Client: My target is a bacterial DUF4926 domain-containing protein, possibly a single domain of it: MNFKELETVVLNRDLPEHRLRQGDLGAVVHVYEPDGLEVEFVSASGKTEALVTLKSSDVRAVADGDLVAVRRLDRSA

My starting design is an antibody Fv: VH: EVQLVESGGGLVQPGGSLRLSCAASGFTFDDYIIHWVRQAPGKGLEWVASIFADNGRTSYADSVKGRFTISADTSKNTAYLQMNSLRAEDTAVYYCARFYQVTRRVKDKTAYWGQGTLVTVSS VL: DIQMTQSPSSLSASVGDRVTITCRASQSDTFAFAWYQQKPGKAPKLLIYSATSLESGVPSRFSGSRSGTDFTLTISSLQPEDFATYYCQQKDGTTYVYTFGQGTKVEIK

How does it sit?

Consultant: Every structure and binding effect here is computed rather than measured. Numbering runs sequentially along each chain. Heavy CDR-H2 lies against target T48 and reaches H18, while CDR-H3 covers V29, H30, E40, V42 and L51, with heavy R104 forming a salt bridge to E40. Light F31 rests among target Y32, E33, D35, G36, T53 and K55, and light K91 pairs with target E38.

Client: Does heavy N55→K + light F31→G raise, lower or preserve binding?

Consultant: It is predicted to lower it. Heavy N55, in CDR-H2, hydrogen-bonds to the backbone of target T48 and E49, and light F31, in CDR-L1, supplies a broad aromatic surface. Lysine changes the reach of the first and glycine removes the second. The variant cannot be placed reliably, and either swap could be responsible.

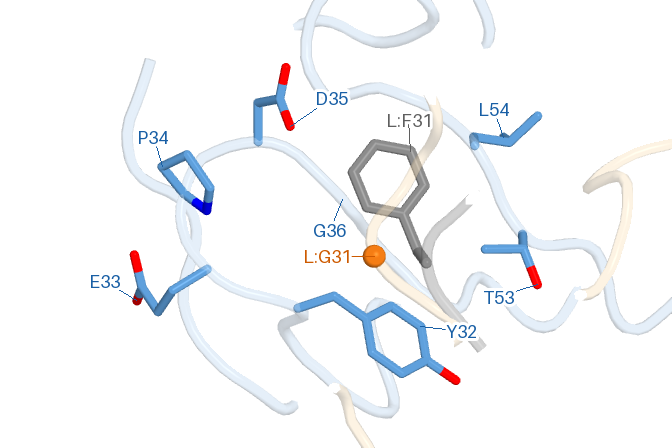
Light F31→G near target Y32, G36 and T53, with the old side chain gray, the new residue orange and the target's residues blue. Throughout, dashed lines are the polar contacts of just the one model drawn; the text counts only contacts that most of the models share.

Client: Does heavy R57→Y + light D29→E lose affinity?

Consultant: No, predicted affinity is preserved. In CDR-H2, tyrosine trades the arginine's hydrogen bonds to target H18 and the E17 backbone for packing against H18. In CDR-L1, the longer glutamate adds a salt bridge to target K55. Heavy R104 and light K91 lose hydrogen bonds, so gains and losses may cancel. The starting sequence remains the working design.

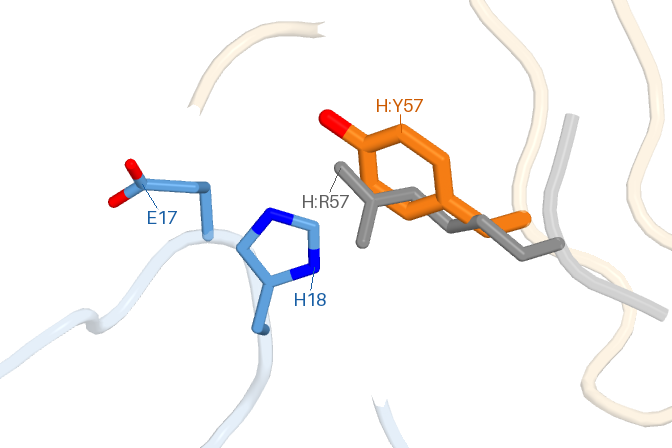
Heavy R57→Y beside target E17 and H18.

Client: Would light F31→T be expected to raise or lower binding?

Consultant: Lower it, most likely. This lone swap leaves no dependable docking position. Threonine is probably too small to cover the surface the ring spans, from target Y32 to K55.

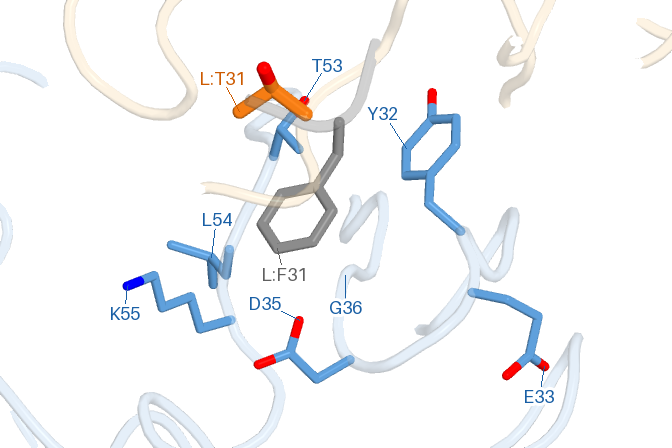
Light F31→T among target Y32, G36, T53 and K55.

Client: Is light F31→S going to bind worse?

Consultant: Yes, worse in the prediction, and again its placement is uncertain. Serine offers a hydroxyl but little surface, which suggests that this patch, despite its charged residues, needs packing more than a small polar group.

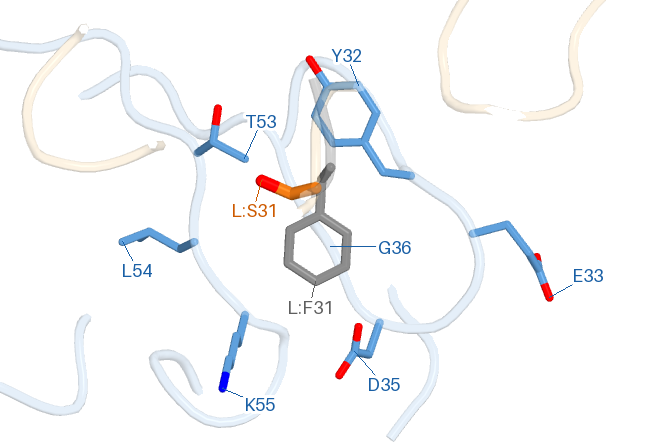
Light F31→S among target Y32, G36, T53 and K55.

Client: Does light K91→Y + light T94→R raise, lower or preserve binding?

Consultant: The prediction is that it lowers it. Both sit in CDR-L3. Light K91 has a salt bridge to target E38 and a hydrogen bond to T53, whereas tyrosine only grazes them. Arginine at light 94 keeps the backbone hydrogen bond to target H18. The lost charge pair is the likelier cause, though it isn't isolated.

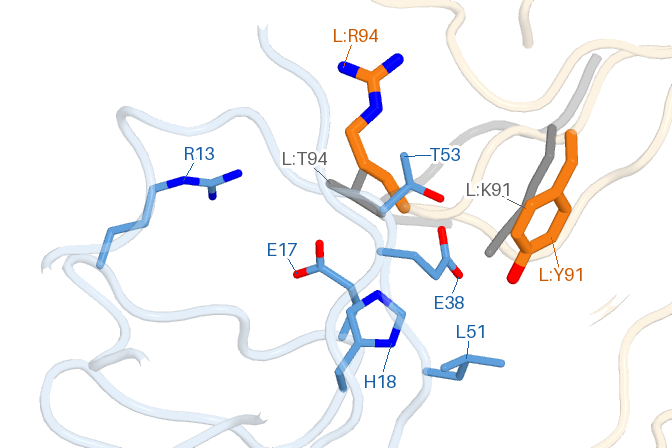
Light K91→Y + light T94→R with target H18, E38 and T53.

Client: Does heavy R104→T + light T94→S lose affinity?

Consultant: No, computed affinity holds. Threonine in CDR-H3 gives up the salt bridge to target E40 and the contacts with V42, G46 and T48, but hydrogen-bonds to E40 through both backbone and side chain. Neighbouring heavy R105 picks up T48, perhaps compensating. Serine at light 94 keeps the backbone bond to target H18. Neither swap is carried forward.

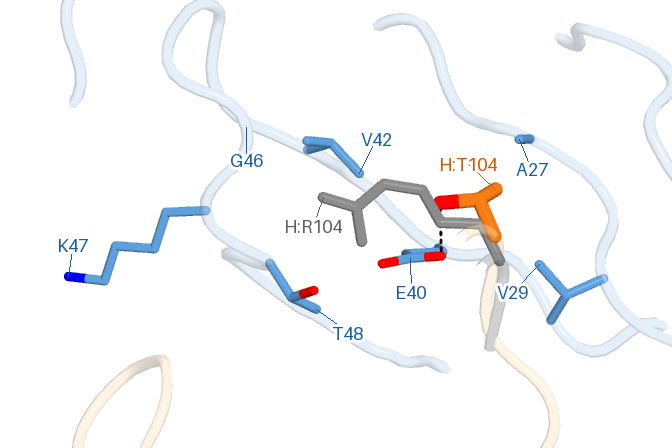
Heavy R104→T near target E40, V42, G46 and T48.

Client: Would light G93→V be expected to raise or lower binding?

Consultant: Lower it, most likely. This CDR-L3 glycine just brushes target H18, V52 and T53. Valine adds packing against T53, while heavy R104 loses its bond to target T48. Those contacts don't clearly explain the drop; a branched side chain may crowd the loop or restrict a backbone shape that glycine allows.

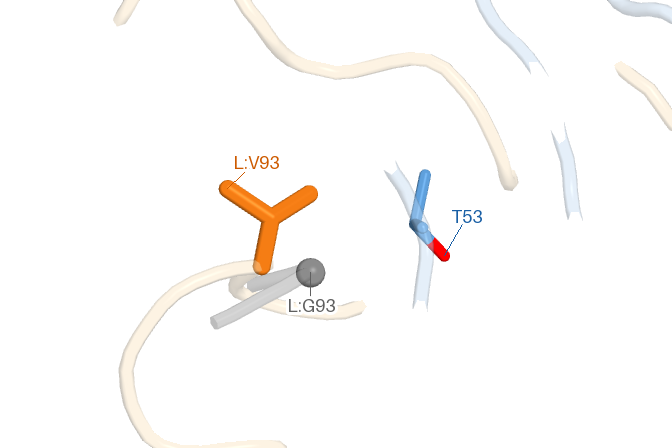
Light G93→V beside target T53.

Client: Is light S50→D going to bind worse?

Consultant: No, it is modelled to bind about equally. In CDR-L2, aspartate keeps the serine's hydrogen bond to target H30 and its contact with Y32, and also leans against H30. Either small polar residue seems adequate, and the working design keeps serine.

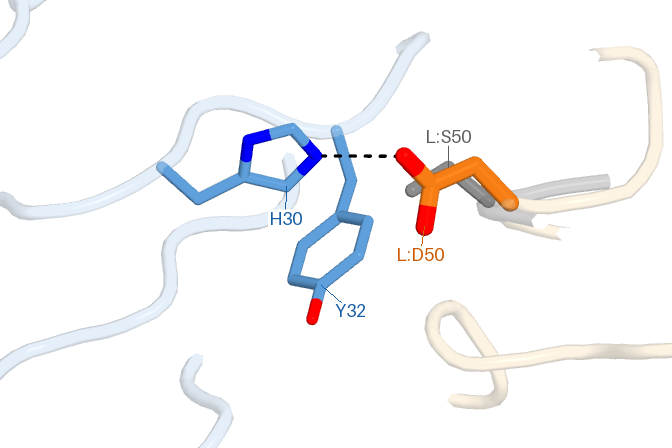
Light S50→D beside target H30 and Y32.

Client: Does heavy V102→Q raise, lower or preserve binding?

Consultant: It is predicted to preserve it. Glutamine retains this CDR-H3 valine's packing against target V29 and H30, adding hydrogen bonds to H30 and the V29 backbone. Such bonds may only repay the cost of taking polar groups out of water. Valine stays.

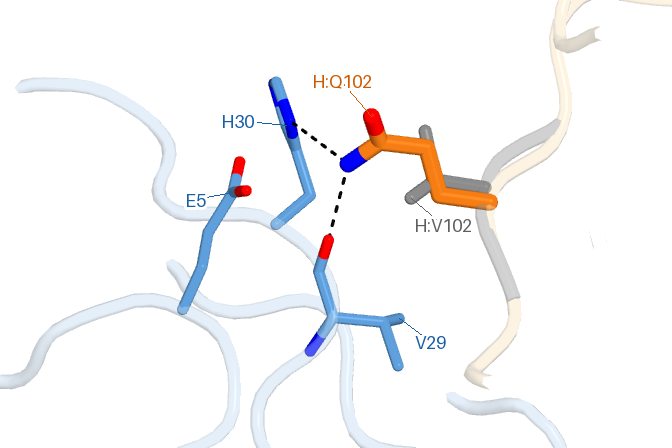
Heavy V102→Q against target V29 and H30.

Client: Does heavy Y100→T + light F31→V lose affinity?

Consultant: Yes, predicted affinity is lost. Heavy Y100, in CDR-H3, only skims target H30, while light F31 has its broad patch around target Y32. With both rings gone, no arrangement is convincing. Valine may be too small despite being hydrophobic, but the heavy swap could contribute too.

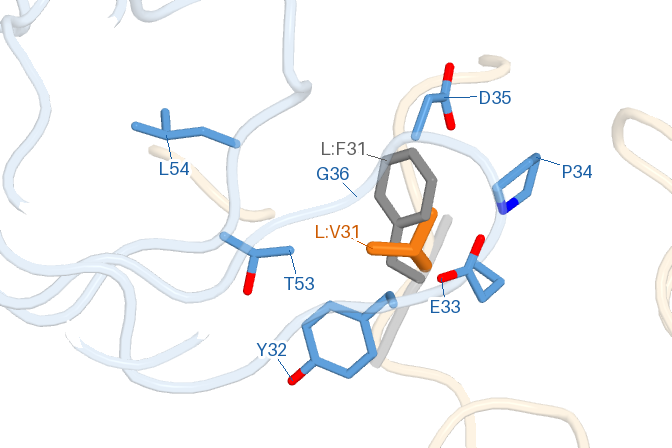
Light F31→V near target Y32, G36 and T53.

Client: Would light F31→G + light G93→L be expected to raise or lower binding?

Consultant: Lower it, most likely. The variant removes the ring beside target Y32, adds bulk near T53, and has no trustworthy docked position. Single swaps at both positions also fare worse, so both may play a part.

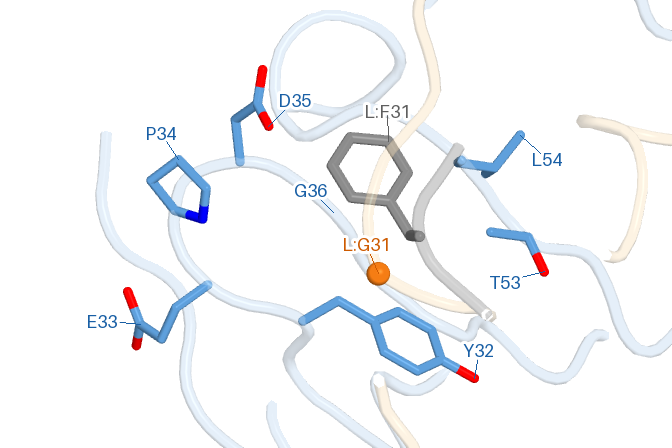
Light F31→G near target Y32, D35, G36 and T53.

Client: Is light T94→R + light Y96→V going to bind worse?

Consultant: No, about equally by prediction. Arginine keeps the backbone bond to target H18, though it brings a positive charge near R13. Light 96, also in CDR-L3, goes from a faint touch on target L51 to one on H18. Nothing is carried forward, but tolerating arginine here points to light K91→Y as the earlier pair's problem.

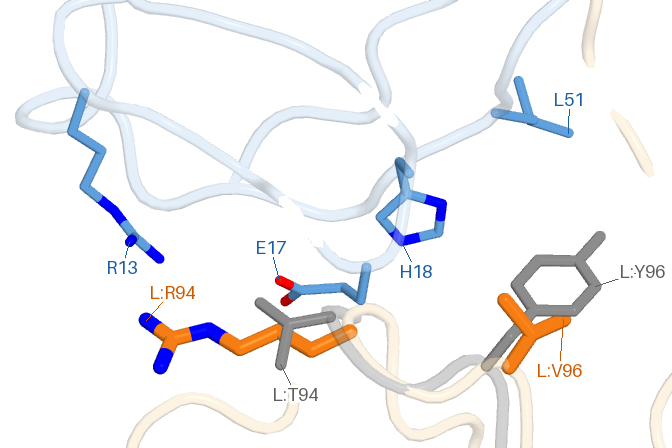
Light T94→R + light Y96→V with target R13, H18 and L51.

Client: Does heavy Y100→F raise, lower or preserve binding?

Consultant: It raises predicted binding. Without the hydroxyl, the ring goes from skimming target H30 to resting against it, perhaps because a nonpolar ring settles there more easily. Heavy D54 also meets target K47, although heavy R104 loses its bonds to G46 and T48. This becomes the working design.

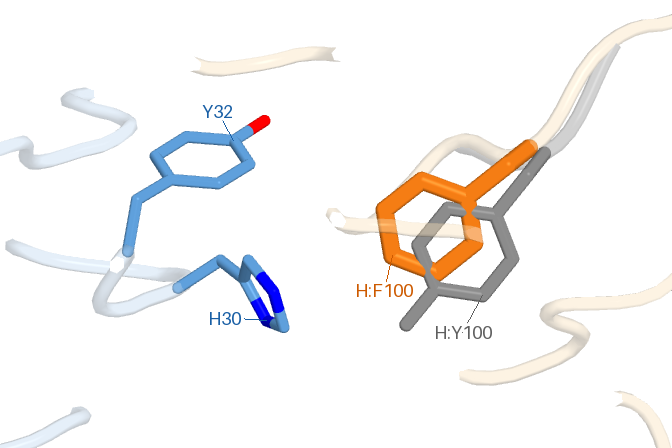
Heavy Y100→F near target H30 and Y32.

Client: Does heavy R57→Y + light T94→I lose affinity?

Consultant: No, it gains predicted affinity. Tyrosine replaces the arginine's bond to the target E17 backbone with packing against H18. Isoleucine keeps the backbone bond to H18 and adds nonpolar contact with L15 and E17, while light Y96 gains a hydrogen bond to target E38. Covering this target loop more fully plausibly helps. Heavy R57→Y gives no gain in its earlier pairing, which hints at the isoleucine, but neither is tested alone. Both join the working design.

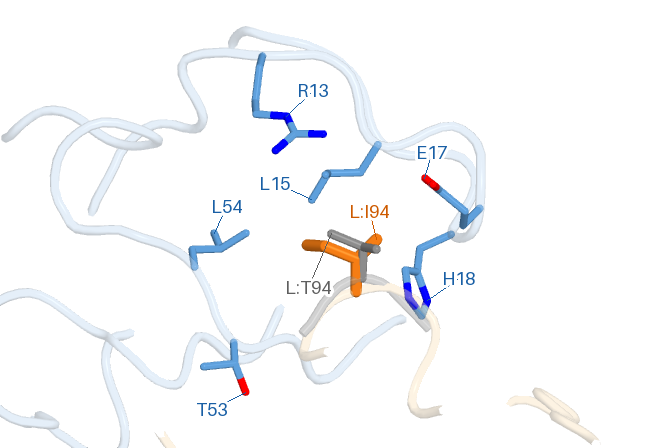
Light T94→I beside target L15, E17 and H18.

Client: Would light D29→S + light A32→I be expected to raise or lower binding?

Consultant: Lower it, most likely. In CDR-L1, serine loses the aspartate's contact with target K55. Isoleucine touches target Y32 as alanine does, but light S50 loses hold of H30 and Y32, and heavy F100 leaves H30. The added bulk may displace those neighbours, though the lost negative charge could matter too.

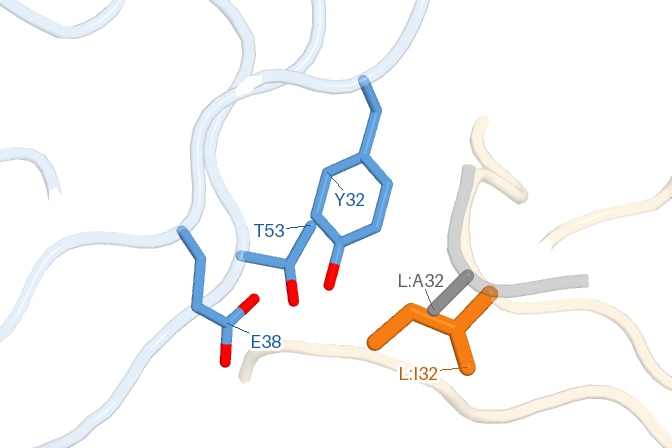
Light A32→I near target Y32, E38 and T53.

Client: Is heavy F52→Y + heavy V102→F going to bind worse?

Consultant: No, it is computed to bind better. In CDR-H2, tyrosine keeps the contact with target T48 and extends to L51. Phenylalanine at heavy 102 covers target V29 and H30 with a larger surface than valine. Heavy K107 gains a salt bridge to target E5 and light K91 regains its bond to T53, while heavy F100 slips off H30 and CDR-H2 loses some hydrogen bonds. Broader packing may explain the gain, but the credit can't be divided. Both enter the working design.

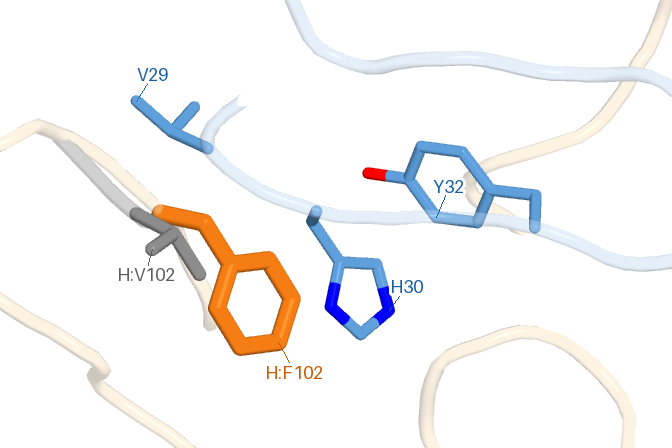
Heavy V102→F against target V29 and H30.

Client: Does heavy D54→S + heavy F100→Y raise, lower or preserve binding?

Consultant: It is predicted to lower it. Serine in CDR-H2 forms hydrogen bonds with target K47 and the T48 backbone, which aspartate now only brushes. The restored tyrosine has no lasting target contact, where phenylalanine grazes Y32. Heavy T103 loses target L51, and heavy R104 loses V42. The drop fits the earlier preference for phenylalanine at heavy 100, though serine may share the blame.

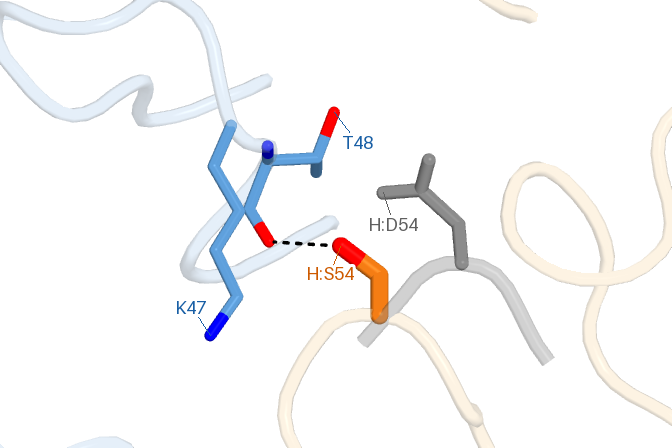
Heavy D54→S beside target K47 and T48.

Client: Which design is best overall?

Consultant: The one carrying heavy F52→Y + heavy R57→Y + heavy Y100→F + heavy V102→F + light T94→I. Its predicted binding is far better than the start's, and its interface is modelled with confidence.

Its sequence is: VH: EVQLVESGGGLVQPGGSLRLSCAASGFTFDDYIIHWVRQAPGKGLEWVASIYADNGYTSYADSVKGRFTISADTSKNTAYLQMNSLRAEDTAVYYCARFFQFTRRVKDKTAYWGQGTLVTVSS VL: DIQMTQSPSSLSASVGDRVTITCRASQSDTFAFAWYQQKPGKAPKLLIYSATSLESGVPSRFSGSRSGTDFTLTISSLQPEDFATYYCQQKDGITYVYTFGQGTKVEIK

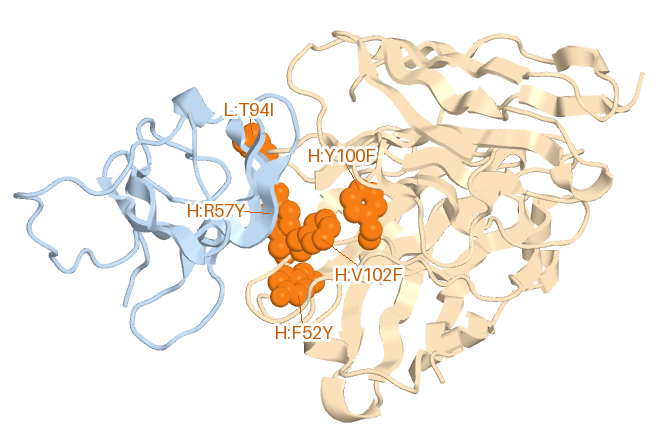
The whole final complex, with the target pale blue, the binder pale orange and the side chains that differ from the start as orange spheres.

Client: What does this target want from a binder?

Consultant: The predictions favor broad packing supported by charge pairs. Keep the ring at light 31 against target Y32, G36, T53 and K55, and lysine at light 91 opposite E38. Phenylalanine is preferred to tyrosine at heavy 100. As pairs, they favor tyrosine at heavy 52 by target T48 and L51 with phenylalanine at heavy 102 over V29 and H30, and tyrosine at heavy 57 with isoleucine at light 94 around E17 and H18. Heavy 104 holds target E40 with arginine, though threonine appears tolerated, and light 50 accepts a small polar residue facing H30.

They disfavor shrinking light 31, enlarging the glycine at light 93, and combining a bulkier light 32 with loss of the acid at light 29. Extra hydrogen bonds alone, as with glutamine at heavy 102, need not improve predicted binding.